Biochemist: Which surface does the nanobody cover? The target is a DUF1858 domain-containing protein from Sharpea.

Target sequence: MFTSQVDMKMVLEINKSLRDHHMLSEVHTYSGCATCGLRLMRKNNEDINMILDIIQDYLDTKWMKVSLNAYDEEMLYINSKFE

Starting nanobody: QVQLVESGGGLVQAGGSLRLSCAVSGRTSGVRKAGWFRQAPGKEREFVATIRWLIGTTLYADSVKGRFTISRDTAKNMVFLQMNSLKIEDTALYYCAVAEDVSVDLSVGEEGVAYWGQGTQVTVSS

Co-folded model of the target and the binder:
């Protein structure tokens, strides 16, 4: 599955979670299309594993999981834990 | 590739305290969550507590909330369980566990556990 199951409200909440953990990195949509995947704008060489843990901690309340594209560390997908 | 060694178990009177330790060694760079499970004689192994390795978020079984505290030291690769106000019902073999998948929910089962320790016995007497 190459699509993402996230809406714009979730994108805003993910970025709030990153800021609450003092990260400068954030996620963006591709041209306003949240279901097309999210672009990770990584700043200050922040640890990708820490960023993923913060995002996953938020997603746990939604029964969703985050995955990273195997060939592009800037591409994130958010899908149901049941899929 | 990851080894877990528990320590700190023993015999304690009800109302007392114990601190369990778990040394995590080997290929530790993949550790995403750590946790404690326990198994009383004749019962299924049950979840006790979990902690996210990098950001420290914790989750507890209802039966231990307010009495037990999980923690970890990422520099020393250690996981701890501080057990206070111990009850006879806490008597069990306590296992350290590690998961390598950030999305695994250890509170609903052991399916996501990648490595187990050998267990350390806690016995609470009246």
């Amino acid at each position: 599955m190459f699509t993402s199951q996230v809406d714009m409200k979730m994108v805003l909440e993910i970025n709030k979670s990153l800021r609450d953990h003092h990260m400068l990195s954030e996620v963006h949509t591709y041209s306003g299309c949240a279901t097309c995947g999210l672009r990770l704008m990584r700043k200050n060489n922040e640890d990708i594993n820490m960023i993923l843990d913060i995002i996953q901690d938020y997603l746990d309340t939604k029964w969703m999981k985050v995955s990273l594209n195997a060939y592009d560390e800037e591409m994130l997908y958010i899908n149901s834990k049941f899929e | 590739q990851v080894q877990l060694v528990e320590s700190g178990g023993g015999l304690v009177q009800a109302g007392g305290s114990l601190r369990l330790s778990c040394a995590v060694s080997g290929r530790t760079s993949g550790v995403r969550k750590a946790g404690w499970f326990r198994q009383a004689p004749g019962k299924e192994r049950e979840f006790v507590a979990t902690i996210r390795w990098l950001i420290g978020t914790t989750l507890y079984a209802d039966s231990v909330k307010g009495r037990f505290t999980i923690s970890r030291d990422t520099a020393k690769n250690m996981v701890f369980l501080q057990m206070n106000s111990l009850k006879i019902e806490d008597t069990a073999l306590y296992y350290c566990a590690v998961a390598e998948d950030v999305s695994v929910d250890l509170s609903v089962g052991e399916e996501g556990v990648a490595y187990w320790g050998q267990g350390t016995q806690v016995t609470v007497s009246s």

Structural biologist: Mainly a helical face from N49 to D60, carrying the acidic D53, D57 and D60. The binder's CDR2 lies along it, flanked by CDR1 and CDR3. Numbering is sequential along each chain. All structures and outcomes here come from computation, not measurement.

Biochemist: Each mutant is compared with the parent, the best design so far. Would the nanobody be predicted to bind better or worse after T57E, in CDR2?

Structural biologist: Far worse. Binder T57 rests against target D57, and the mutant has no reliable pose. Glutamate probably repels that aspartate.

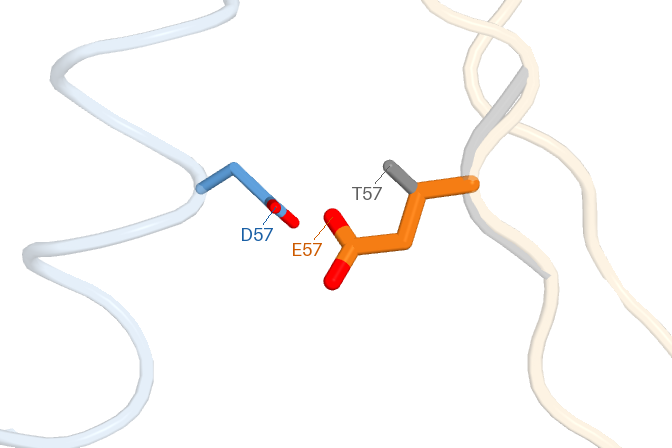
T57E laid onto the parent's pose near target D57, with the old side chain gray, the new one orange and target residues blue. Throughout, dashed lines are the polar contacts of just the one model drawn; the text follows the consensus of the predictions, so the two can differ.

Biochemist: Is predicted binding stronger or weaker with L54F, also in CDR2?

Structural biologist: Stronger, so this becomes the parent. Like leucine, phenylalanine lies against target N49, M50 and D53, and its backbone adds a hydrogen bond to D53. The broad ring may fit this patch more snugly, although binder S103 loses touch with target Q56.

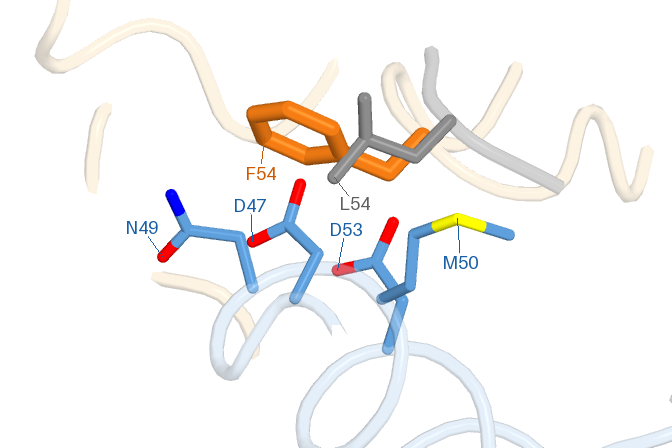
L54F beside target N49, M50 and D53.

Biochemist: True or false: T57S/S103K changes predicted binding very little.

Structural biologist: False; it deteriorates sharply, leaving no dependable pose. In the parent, T57 hydrogen-bonds to target D57, while S103 in CDR3 touches target K65 and makes a backbone hydrogen bond to K81. Another lysine there might be repelled, but either replacement could be responsible.

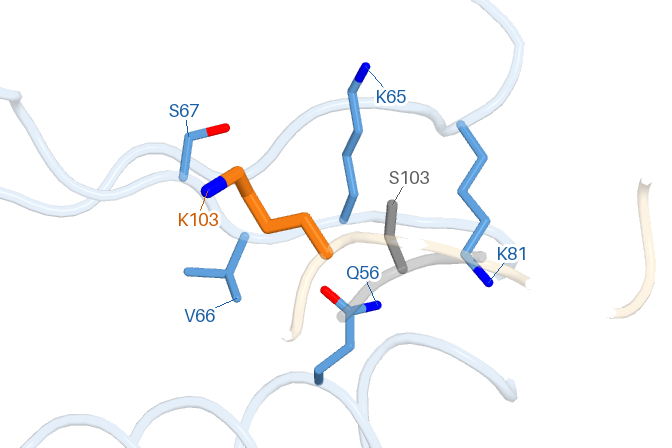
S103K near target K65 and K81.

Biochemist: Is R32M/F54L expected to be beneficial, detrimental or neutral?

Structural biologist: Detrimental. In CDR1, R32 gives up a salt bridge to target D53 and a hydrogen bond to the N49 backbone; methionine simply leans on both residues. Binder R52 picks up a bridge to D53, but leucine lacks F54's contacts there, and S103 loses its bond to target K81.

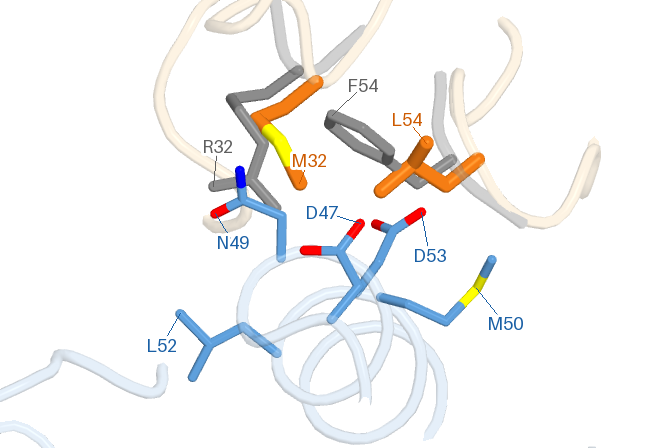
R32M and F54L around target N49, M50 and D53.

Biochemist: Would T57M/S103K bind better or worse in the model?

Structural biologist: Far worse, with no convincing pose. Methionine cannot reproduce threonine's hydroxyl bond to target D57, and lysine again faces target K65 and K81. Both pairs share S103K, which is suggestive without isolating it.

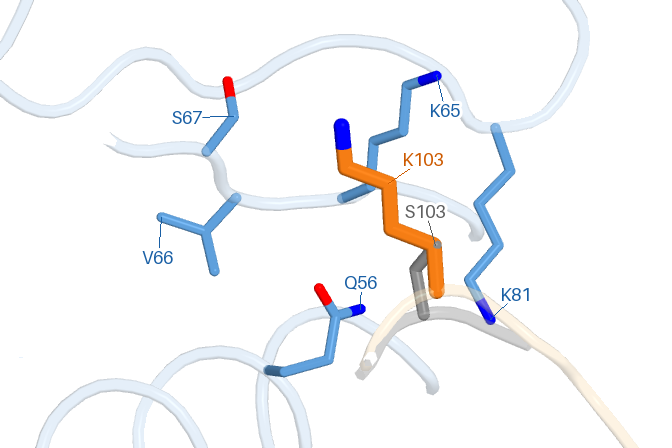
S103K laid onto the parent's pose near target K65 and K81.

Biochemist: And S103F alone: stronger or weaker in the prediction?

Structural biologist: Much weaker. The model cannot place this mutant with confidence. Serine sits close enough to target K65 and K81 that a bulky ring may not fit.

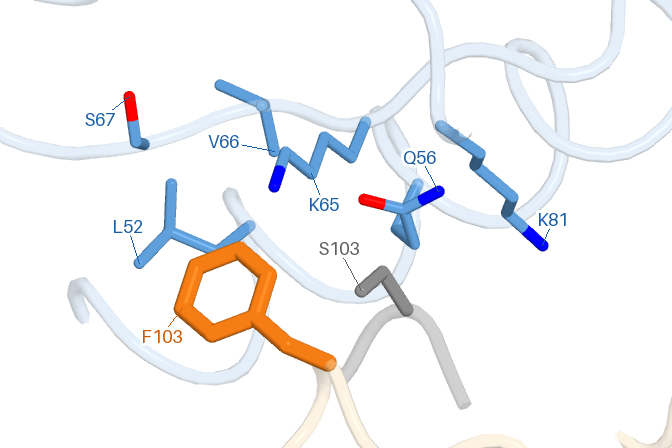
S103F near target Q56, K65 and K81.

Biochemist: True or false: R52W, in CDR2, leaves computed binding much the same.

Structural biologist: False; it drops steeply, and no trustworthy pose remains. R52 lies along target Q56 and D57, forming salt bridges with D57 and D60. Tryptophan is bulky and uncharged, presumably a poor partner for those carboxylates.

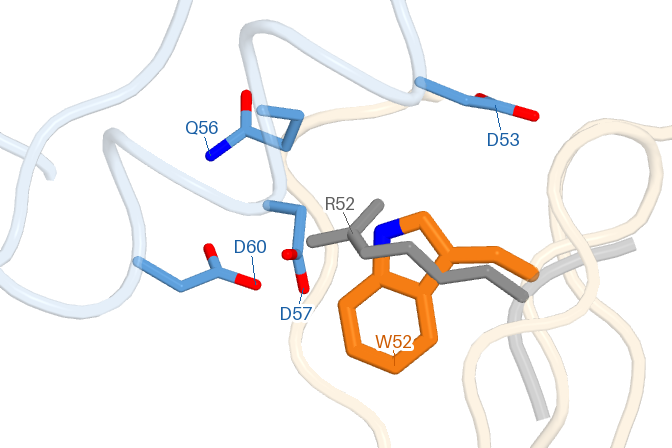
R52W facing target Q56, D57 and D60.

Biochemist: Which predicted label suits R32T: beneficial, detrimental or neutral?

Structural biologist: Detrimental. Arginine bonds to target N49 and D53, whereas threonine seems too short to do more than graze them. Binder R52 gains a bridge to D53 and I55 reaches target H21, but S103's bond to K81 disappears.

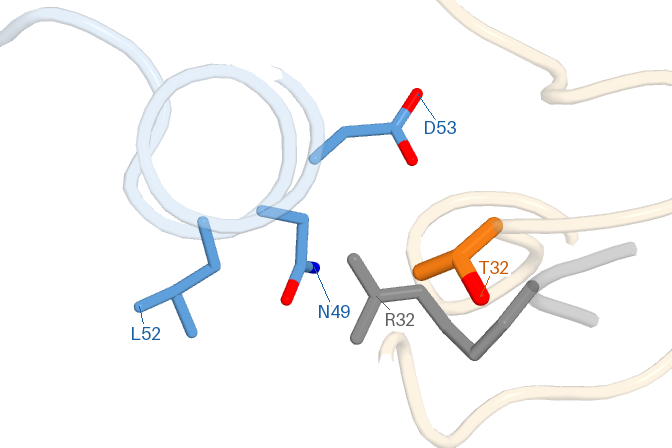
R32T near target N49 and D53.

Biochemist: Should R32M by itself bind better or worse?

Structural biologist: Better, in the prediction, making it the new parent. Methionine replaces arginine's polar bonds with packing against target N49 and D53. Binder R52 takes over the bridge to D53, and the S29 backbone hydrogen-bonds to N49. So reach seems more important here than charge, and the earlier R32M/F54L loss points to F54L.

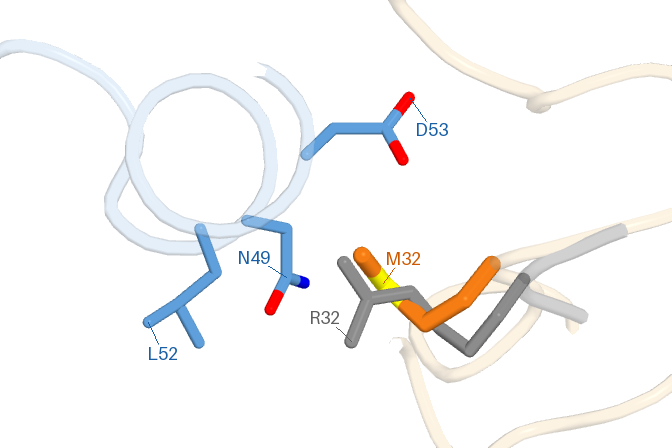
R32M beside target N49, L52 and D53.

Biochemist: Stronger or weaker predicted binding for F54N?

Structural biologist: Weaker. Asparagine adds hydrogen bonds to target D53 and the N49 backbone, but loses the ring's packing on N49. Binder M32 and the I55 backbone also let go of D53. The new polar bonds apparently cannot replace the aromatic surface.

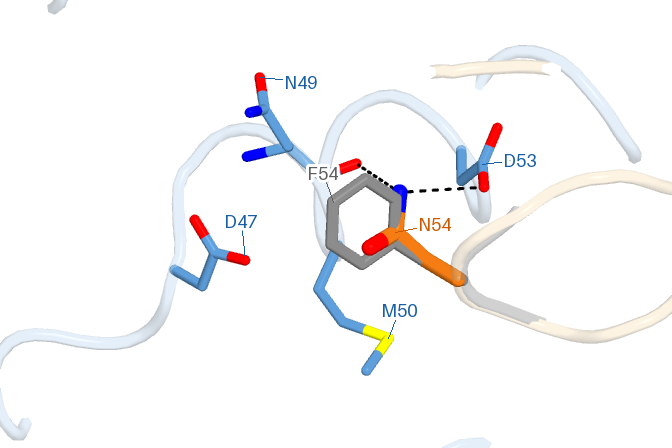
F54N beside target N49, M50 and D53.

Biochemist: True or false: M32N makes little difference to modelled binding.

Structural biologist: False; it deteriorates greatly. Methionine rests on target N49 and D53, while asparagine scarcely reaches them. As with threonine, a short polar side chain seems to leave this edge uncovered.

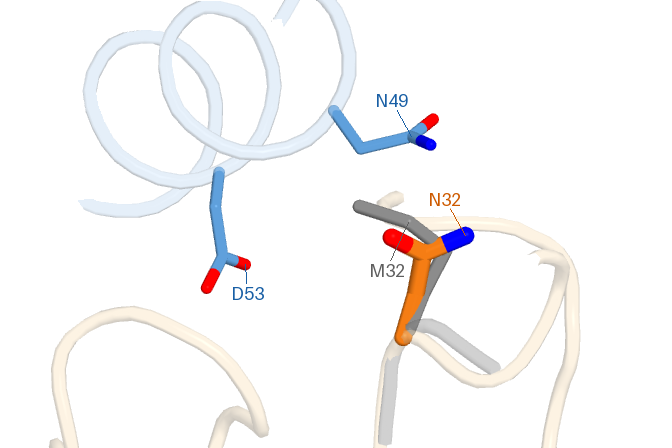
M32N near target N49 and D53.

Biochemist: How is D101S, in CDR3, predicted to fare: beneficial, detrimental or neutral?

Structural biologist: Detrimental. Neither aspartate nor serine keeps a stable contact with the target, so the contacts don't explain this one.

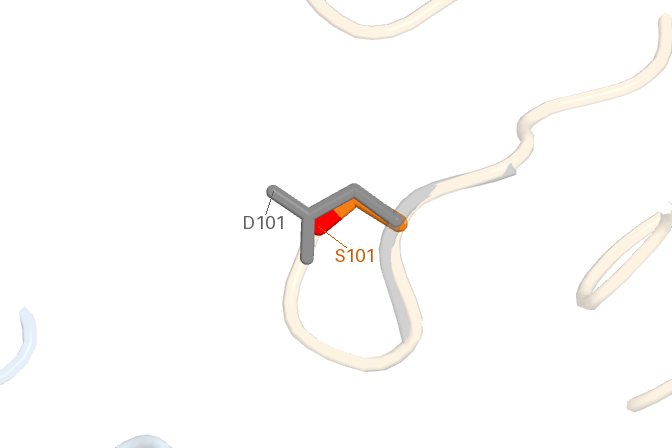
D101S, with no target residue close enough to draw.

Biochemist: Is F54Y/I55W expected to bind better or worse?

Structural biologist: Far worse, without a credible pose. In the parent, F54 covers target N49, M50 and D53, while I55 nestles against D53, I54 and D57. Enlarging both neighbours may crowd the helix, though their effects cannot be separated.

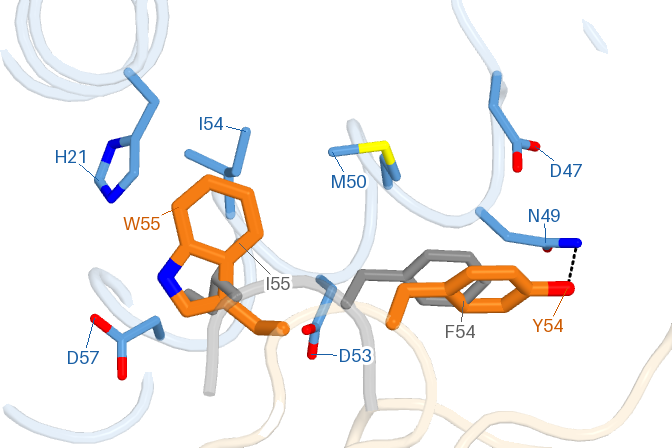
F54Y and I55W near target M50, D53, I54 and D57.

Biochemist: Does T57I make computed binding stronger or weaker?

Structural biologist: Weaker. Isoleucine is branched like threonine but lacks the hydroxyl that bonds to target D57, and it only brushes that residue. The carboxylate probably prefers a hydrogen-bond donor.

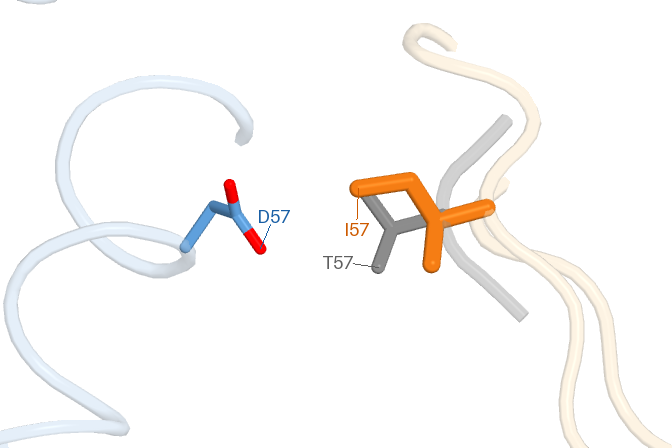
T57I beside target D57.

Biochemist: True or false: R52K/F54N has little predicted effect.

Structural biologist: False; binding falls a long way. Lysine keeps the bridges to target D57 and D60 but loses arginine's contacts with D53 and Q56. Asparagine again hydrogen-bonds to N49 and D53, while binder M32 leaves D53 and T57 leaves D57. The drop exceeds that for F54N alone, suggesting R52K adds a cost in this setting.

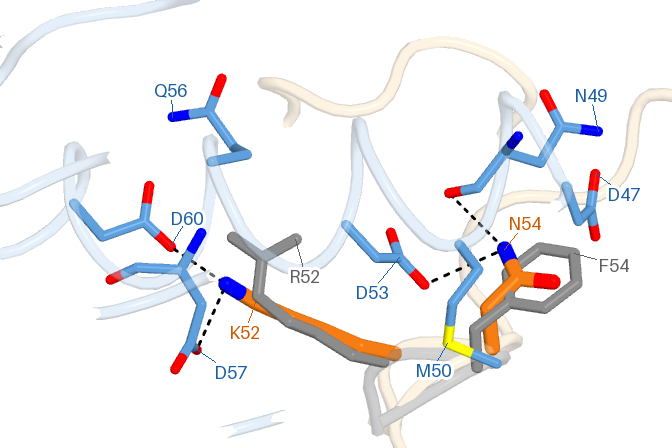
R52K and F54N along target N49, D53, D57 and D60.

Biochemist: Choose the predicted label for R52K/T57R: beneficial, detrimental or neutral.

Structural biologist: Beneficial, and both are kept. K52 again bridges to target D57 and D60 while giving up D53 and Q56. Binder R57 replaces threonine's hydrogen bond with a salt bridge to D57. More positive charge plausibly suits this acidic patch, but neither replacement appears alone, so the credit belongs to the pair.

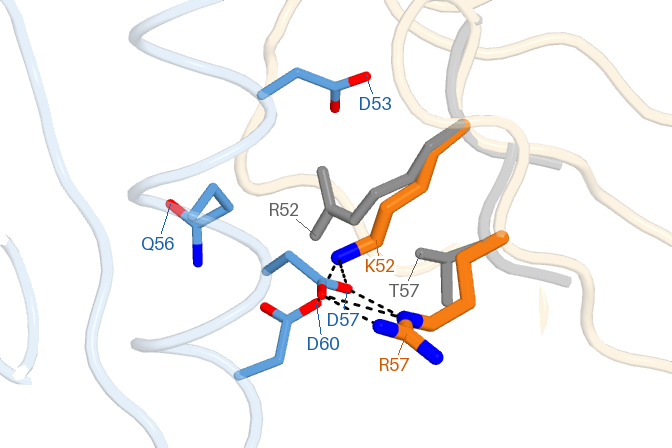
R52K and T57R facing target D57 and D60.

Biochemist: Which design is best overall?

Structural biologist: That last mutant, carrying R32M/R52K/L54F/T57R. It is predicted to bind far better than the starting nanobody, with moderate confidence in the interface.

Final sequence: QVQLVESGGGLVQAGGSLRLSCAVSGRTSGVMKAGWFRQAPGKEREFVATIKWFIGRTLYADSVKGRFTISRDTAKNMVFLQMNSLKIEDTALYYCAVAEDVSVDLSVGEEGVAYWGQGTQVTVSS

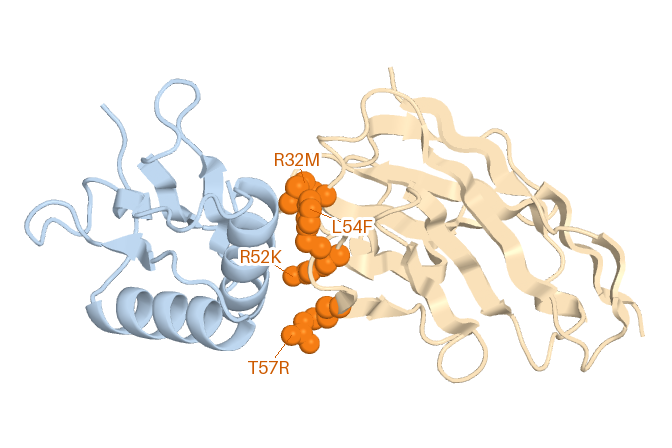
The whole final complex, with the target pale blue, the binder pale orange and side chains that differ from the start as orange spheres.

Biochemist: What does this target want from a binder?

Structural biologist: The predictions favor positive side chains at binder positions 52 and 57, facing the target's D57 and D60 patch. They favor phenylalanine at 54 over target N49, M50 and D53, with isoleucine retained at 55, and a long side chain at 32, preferably methionine. In CDR3, they support keeping D101 and a small serine at 103, beside target K65 and K81.

They disfavor glutamate or isoleucine at 57, tryptophan at 52, short polar residues at 32, leucine or asparagine at 54, a bulky ring at 103, and enlarging 54 and 55 together.